Researcher: Which surface does the binder cover? The target is a DUF3800 domain-containing protein from the FCB group of bacteria, possibly a single domain of it, and the binder is a nanobody.

Target: MYLMYVDESGDTGLVNSPTRYFILTGIVFHELRWTNILSDLVAFRKSLRDSKGLKLREEIHAKDFINKPGALMRIQRNDRVDILKKCIVWLNSQSDVSVFSIVVDKQGKTGDIFELAWNALIMRFENTIRYKNFPGPQNADDRGIVFSDNTDGAKLTKLIRKMRHYNTIPNTGNLYGGGYRNMRLQYLIEDPIMRDSANSLMHQIADVTAYMIRQKYEPNAYMKKKAGQTMYKKLEDVALKVASKNNDFGLVEL

Starting nanobody: QVKLQQSGGGLVQPGGSLRLSCAASESLFRGGSLGWYRQAPGNQRELVATIFGGGAKDYADSVKGRFTISRDNAKNTVYLQMNNLEPGDTAVYYCNLFRLTGDMRDLDYWGQGTQVTVSS

Predicted complex (target, then binder):
Amino acid sequence: MYLMYVDESGDTGLVNSPTRYFILTGIVFHELRWTNILSDLVAFRKSLRDSKGLKLREEIHAKDFINKPGALMRIQRNDRVDILKKCIVWLNSQSDVSVFSIVVDKQGKTGDIFELAWNALIMRFENTIRYKNFPGPQNADDRGIVFSDNTDGAKLTKLIRKMRHYNTIPNTGNLYGGGYRNMRLQYLIEDPIMRDSANSLMHQIADVTAYMIRQKYEPNAYMKKKAGQTMYKKLEDVALKVASKNNDFGLVEL
Amino acid sequence: QVKLQQSGGGLVQPGGSLRLSCAASESLFRGGSLGWYRQAPGNQRELVATIFGGGAKDYADSVKGRFTISRDNAKNTVYLQMNNLEPGDTAVYYCNLFRLTGDMRDLDYWGQGTQVTVSS
């Protein structure tokens, strides 16, 4: 079974939105890797405690880390940025982990940004399972499960249930001869599982990843000074290259 | 029973080099994250370098560019290569191994310590 941990950066609003881009990031690995990855993530957090004074129970939330640190002001801003970089470097070192992101440029778009982005993310996850394109363990009957943080859980659940009955995909290329086909979800089990990021270290890594990917497209002034626009390149070794046609970083630009 | 066996260390002149070693059993070493800490007299213990189970490395700012952490999985050993040593590097150096077991228990072991003295 494949586990996908999802977090977002930006918002889905089209009117008076503070952000142009909406990012969904999925971090995927097989359940047989779970104990080793979690053990290494706990070791990484202990290292941040011992080197930077970040307590184990203090949440890494990238936006707040930079702009609204609260009690984390005791950690210098440069050290808070360094923590975010170290999260990316740590993630890139993992074996049998895949990372991909949906990047929605909201400029000129109409319709539901949430559904557009989540449909794309779920289809990439589904198809990568279907075609056995994830690294690491592969079993003939492997399925997938989705863990999400800080999203509209009811809306996401409704979308995924709909996609199990009706998921119309345009036919492209000569193989299908044009028109549309119904690509119902066959490999995802259960409704999406909502996790509070304060209780999920893996979602905190997904949050940092989504934030750093958004800095490629619309960096804030401080992150620009810290080369934040190029931080996504440090994910080269874990990027799910089959997810994207136009780049090697698993960025699905919509 | 000794879980982590340290070797290396000693007296060296400023600008010199030393290599510290820390060996573990295969069962502890596999999937473990290993770190080096140091403690000078009158100071708190500080993290010097870490090599995570996934292979990521991290260094304290005071040693970055001078120290290199590495692991040899065939020998179940982690190394700290210390170059361009300074008197401020004088301390007792401890290796640490951390991992979670399959039943989510912490394994957190420390080596016996080794003295490093940088003096002219």
């Amino acid at each position: 079974m494949y586990l996908m941990y999802v977090d977002e950066s930006g918002d889905t609003g089209l009117v008076n939105s503070p952000t142009r881009y909406f990012i969904l990031t999925g971090i995927v690995f097989h359940e047989l890797r779970w104990t080793n990855i979690l053990s290494d993530l706990v070791a990484f957090r202990k290292s941040l405690r011992d080197s930077k004074g970040l307590k184990l129970r203090e949440e890494i939330h990238a936006k707040d880390f930079i702009n609204k640190p609260g009690a984390l002001m005791r950690i210098q801003r440069n050290d808070r940025v360094d923590i975010l970089k170290k999260c990316i470097v740590w993630l890139n070192s993992q074996s049998d982990v895949s990372v991909f992101s949906i990047v929605v440029d909201k400029q000129g778009k109409t319709g539901d940004i949430f559904e557009l982005a989540w449909n794309a993310l779920i289809m990439r996850f589904e198809n990568t399972i279907r075609y056995k394109n994830f690294p690491g363990p592969q079993n003939a009957d492997d399925r997938g499960i989705v863990f999400s943080d800080n999203t509209d859980g009811a809306k996401l659940t409704k979308l995924i249930r709909k996609m199990r009955h009706y998921n119309t995909i345009p036919n492209t290329g000569n193989l299908y001869g044009g028109g549309y086909r119904n690509m119902r979800l066959q490999y995802l089990i259960e409704d999406p599982i909502m996790r509070d990021s304060a209780n999920s270290l893996m979602h905190q890594i997904a949050d940092v990843t989504a934030y750093m990917i958004r800095q490629k497209y619309e960096p804030n002034a401080y992150m620009k000074k810290k080369a934040g626009q190029t931080m996504y390149k440090k994910l080269e070794d874990v990027a799910l290259k089959v997810a994207s046609k136009n780049n090697d970083f698993g960025l699905v630009e919509l | 029973q000794v879980k982590l066996q340290q070797s290396g260390g000693g007296l060296v002149q400023p600008g010199g080099s030393l290599r510290l070693s820390c060996a573990a059993s295969e069962s502890l070493f596999r999937g473990g994250s290993l770190g080096w800490y140091r403690q000078a007299p009158g100071n708190q213990r500080e993290l010097v370098a870490t090599i995570f189970g996934g292979g990521a490395k991290d260094y304290a700012d005071s040693v970055k560019g001078r120290f290199t952490i590495s692991r040899d999985n065939a020998k179940n050993t982690v190394y700290l290569q210390m170059n361009n040593l300074e008197p401020g590097d004088t301390a007792v150096y401890y290796c640490n191994l951390f991992r979670l077991t399959g039943d989510m228990r912490d394994l957190d072991y420390w080596g016996q310590g080794t003295q490093v003295t940088v003096s002219s």

Modeller: It covers a mostly helical patch, running from target Trp34 to Ser51 and including Lys86 and Trp90 on another helix. All structures and outcomes here are computed predictions, not measurements. Residues are numbered sequentially along each chain, without an antibody numbering scheme.

Researcher: Each change goes into the best design so far, the parent sequence. Does G32A, in CDR1, bind less well than its parent?

Modeller: Yes, it is predicted to bind far less well. Binder Gly32 has no steady target contact, yet with alanine the nanobody has no reliable placement. Contacts don't explain this; the loop may need a backbone shape that glycine allows.

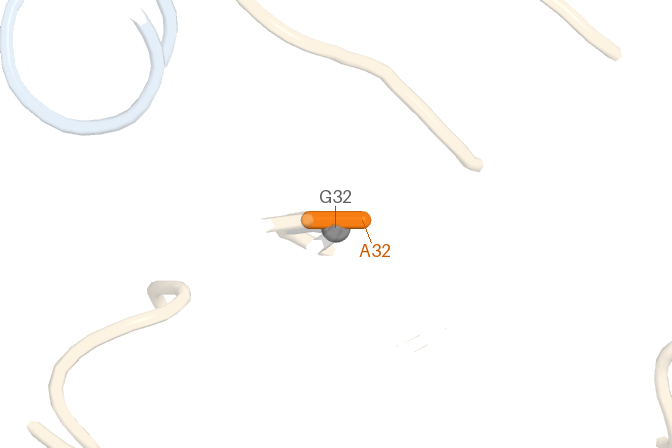
G32A on the parent's pose, with no target residue close enough to draw; close-ups show old side chains in gray, new ones in orange and target residues in blue. These views use one predicted model apiece and draw its polar contacts as dashes; a bond that most other predictions lack is treated as absent in the text.

Researcher: How does D58N, in CDR2, compare with the parent sequence?

Modeller: It probably underperforms by a wide margin. Binder Asp58 lies against target Lys86 and forms a salt bridge with it. Asparagine is similar in size but neutral, and the binding mode becomes uncertain, suggesting that the charge matters.

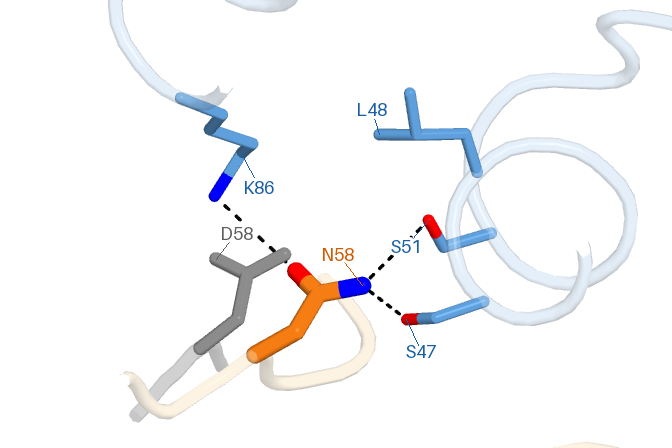
D58N with target Ser47, Leu48, Ser51 and Lys86.

Researcher: True or false: G102E, in CDR3, binds less tightly than the parent sequence.

Modeller: False; it is predicted to bind more tightly, and the change is carried forward. Glycine and glutamate both only graze target Thr35, so the contacts offer no clear reason for the gain.

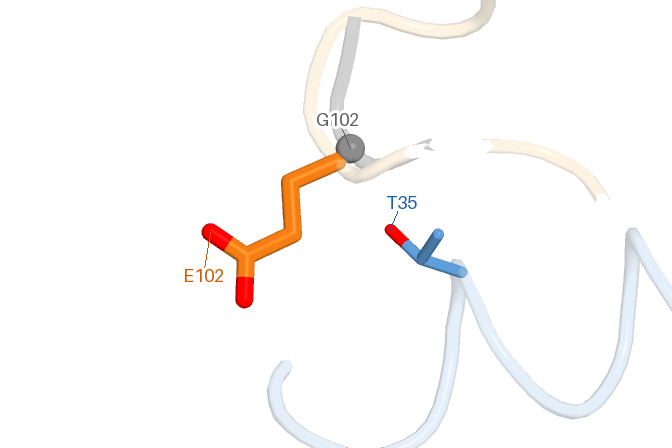
G102E beside target Thr35.

Researcher: Does G31I, in CDR1, favour binding or disfavour it?

Modeller: Neither, the prediction suggests, so the parent sequence stays. Binder Gly31 brushes target Ser39, while isoleucine finds no lasting partner. Elsewhere, binder Arg99 gains a hydrogen bond to target Asn36 and binder Leu100 settles against target Val42, without net benefit.

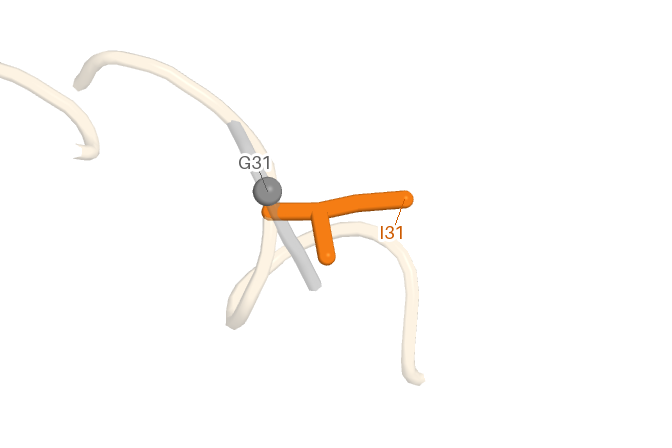
G31I, with no target residue close enough to draw.

Researcher: Does F52E, in CDR2, bind less well than the parent sequence?

Modeller: Yes, predicted binding is much weaker. Binder Phe52 nestles among target Ala43, Phe44, Ser47 and Trp90, a largely nonpolar site where burying a charge would be costly. With glutamate the nanobody adopts a different pose, in which Glu52 forms a salt bridge with target Arg184 and hydrogen-bonds to its backbone. That pairing apparently cannot replace the aromatic packing.

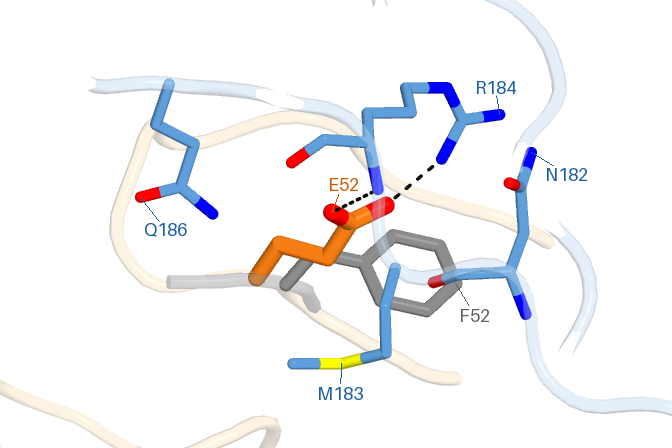
F52E with the old binder laid onto the new pose, near target Asn182, Met183, Arg184 and Gln186.

Researcher: Evaluate D58E against the parent sequence.

Modeller: It is expected to fall far short. Glutamate keeps the charge that pairs binder Asp58 with target Lys86 but adds a methylene, and no dependable pose emerges. Taken with D58N, this suggests the site needs both the negative charge and the shorter reach.

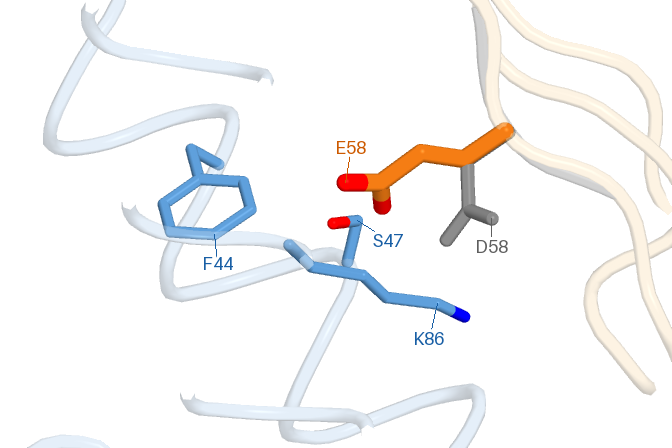
D58E on the parent's pose, with target Phe44, Ser47 and Lys86.

Researcher: True or false: R99L, in CDR3, weakens binding.

Modeller: True, and the predicted loss is large. Binder Arg99 only skims target Ser39, yet leucine leaves the nanobody's position unresolved. So slight a contact doesn't account for this; arginine may help shape CDR3.

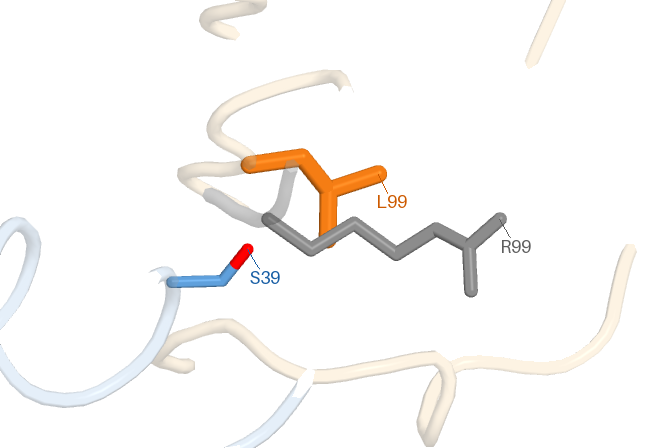
R99L beside target Ser39.

Researcher: Does F98W, also in CDR3, favour binding or disfavour it?

Modeller: The prediction disfavours it. Binder Phe98 rests on target Val42, Ala43 and Lys46. Tryptophan keeps those contacts and also reaches target Ser39, but the larger ring perhaps fits less comfortably against the helix.

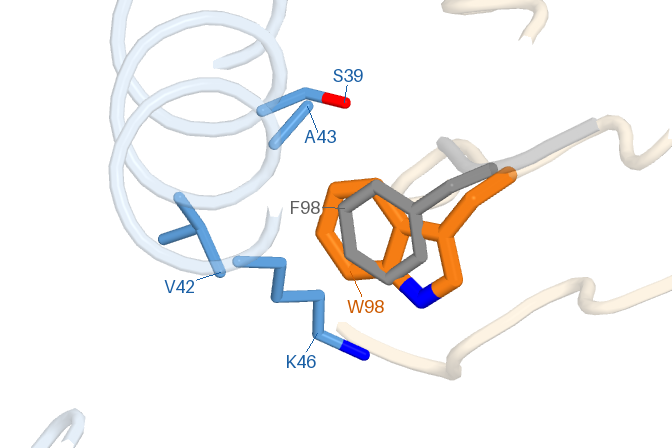
F98W with target Ser39, Val42, Ala43 and Lys46.

Researcher: Does F98R bind less well than the parent sequence?

Modeller: Yes, far less well in the model, with no convincing arrangement of the complex. Arginine removes the ring that covers target Val42 and Ala43 and brings positive charge near target Lys46. With tryptophan also worse, the site seems to prefer a compact aromatic.

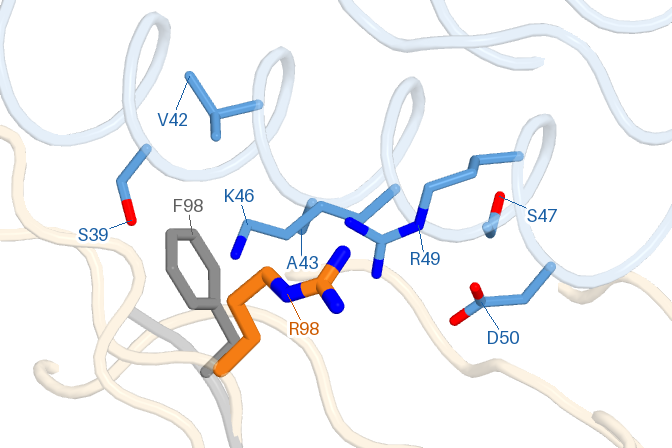
F98R on the parent's pose, with target residues including Val42, Ala43 and Lys46.

Researcher: How does L100Q, in CDR3, affect the binder?

Modeller: It probably performs much worse than the parent sequence. Binder Leu100 sits against target Leu38 and Ser39, and its backbone hydrogen-bonds to Ser39. With glutamine the docking is uncertain, plausibly because a polar amide is a poor partner for Leu38.

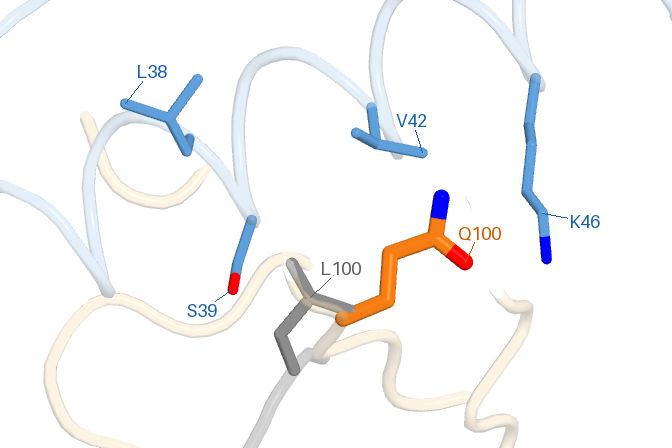
L100Q with target Leu38, Ser39, Val42 and Lys46.

Researcher: True or false: D106E, in CDR3, binds less tightly than the parent sequence.

Modeller: False; predicted binding is tighter, and this change joins G102E in the parent sequence. Binder Asp106 hardly reaches target Lys46, whereas glutamate forms a salt bridge with it. The extra methylene seems to close the gap.

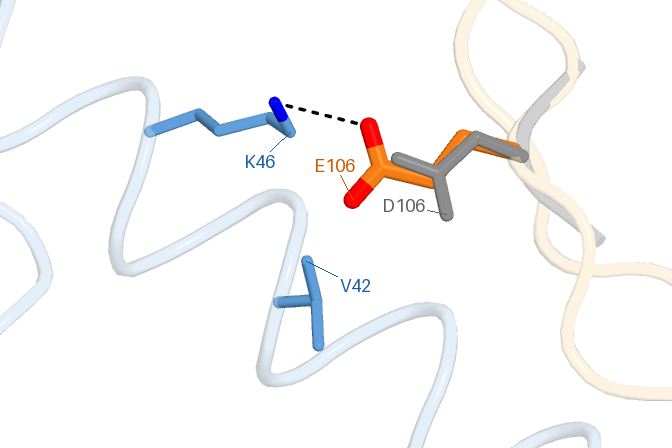
D106E with target Val42 and Lys46.

Researcher: Does L100P favour binding or disfavour it?

Modeller: It strongly disfavours predicted binding. Leucine's contacts with target Leu38 and Ser39 give way to an ill-defined pose. Like glutamine, proline lacks leucine's branched hydrophobic side chain. It also restricts the backbone and has no amide hydrogen, which could disturb the hydrogen bond to Ser39.

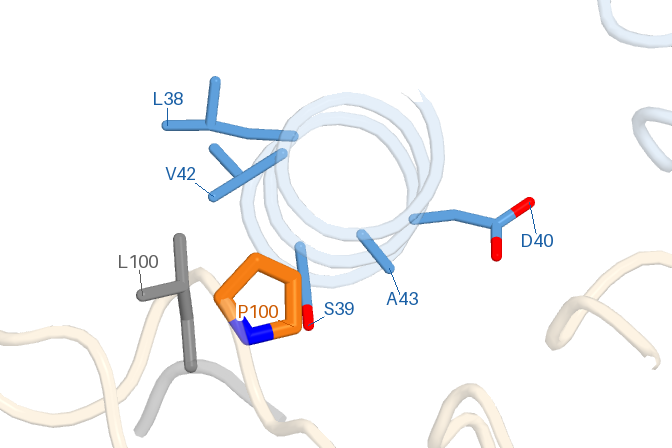
L100P on the parent's pose, with target residues including Leu38, Ser39 and Val42.

Researcher: Does E106R bind less well than the parent sequence?

Modeller: Yes, it is computed to bind much less well, and the nanobody cannot be placed with confidence. Reversing the charge forfeits the salt bridge from binder Glu106 to target Lys46 and probably replaces attraction with repulsion.

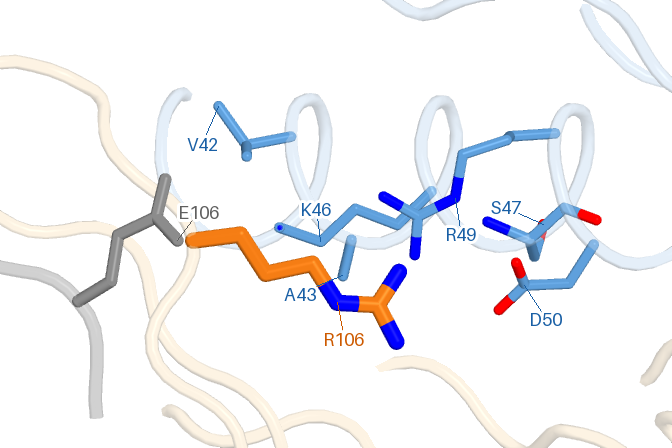
E106R on the parent's pose, with target residues including Lys46, Arg49 and Asp50.

Researcher: Evaluate S33A, in CDR1, against the parent sequence.

Modeller: It probably outperforms the parent and is carried forward. Binder Ser33 hydrogen-bonds to target Asp40, while alanine makes only light contact with Asp40 and Ala43. The contacts don't settle why this helps. Perhaps the hydroxyl's bond doesn't repay the cost of stripping away its water.

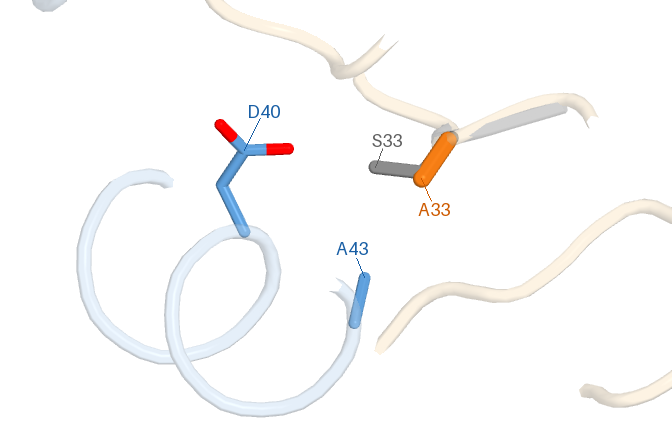
S33A with target Asp40 and Ala43.

Researcher: True or false: R99A binds less tightly than the parent sequence.

Modeller: True, its predicted binding is weaker, so Arg99 stays. Alanine brushes target Ser39 just as arginine does. Elsewhere, binder Leu100 gains contact with target Val42, but binder Asp61 comes close to the like-charged target Asp79. That repulsion may contribute, though the losses with both leucine and alanine point to an indirect role for arginine.

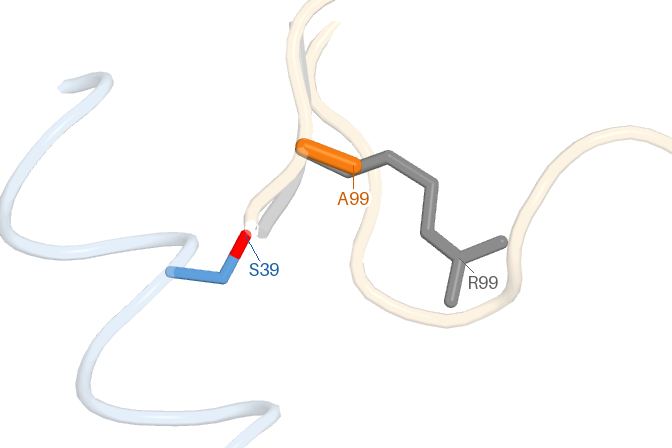
R99A beside target Ser39.

Researcher: Which design is best overall?

Modeller: The one carrying S33A/G102E/D106E, which is predicted to bind far better than the start. Its interface is modelled with confidence, and in it binder Glu102 lies against target Thr35 and hydrogen-bonds to it.

Final nanobody: QVKLQQSGGGLVQPGGSLRLSCAASESLFRGGALGWYRQAPGNQRELVATIFGGGAKDYADSVKGRFTISRDNAKNTVYLQMNNLEPGDTAVYYCNLFRLTEDMRELDYWGQGTQVTVSS

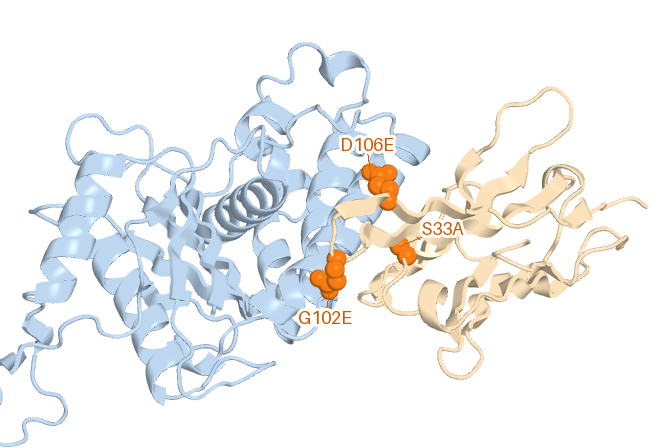
The final complex, with the target in pale blue, the binder in pale orange and the side chains changed by S33A/G102E/D106E as orange spheres.

Researcher: What does this target want from a binder?

Modeller: The predictions favor hydrophobic side chains along the helix: binder Phe52 against target Ala43, Phe44 and Trp90, Phe98 over Val42 and Ala43, and Leu100 against Leu38. They also favor acids of the right length at the target's lysines, a short Asp58 for Lys86 and a longer Glu106 for Lys46. Glutamate suits binder position 102, and alanine suits 33.

Other contacts persist but are untested by any change. Binder Tyr37 and Leu47 meet target Asp50, the backbones of binder Gly53 and Gly54 hydrogen-bond to target Asp40, and binder Met104 covers target Trp34 and Leu38.

The predictions argue against charged or polar replacements at the hydrophobic positions, a larger ring at 98, proline at 100 and positive charge facing target Lys46. They also favor keeping binder Gly32 and Arg99, although neither makes much contact with the target.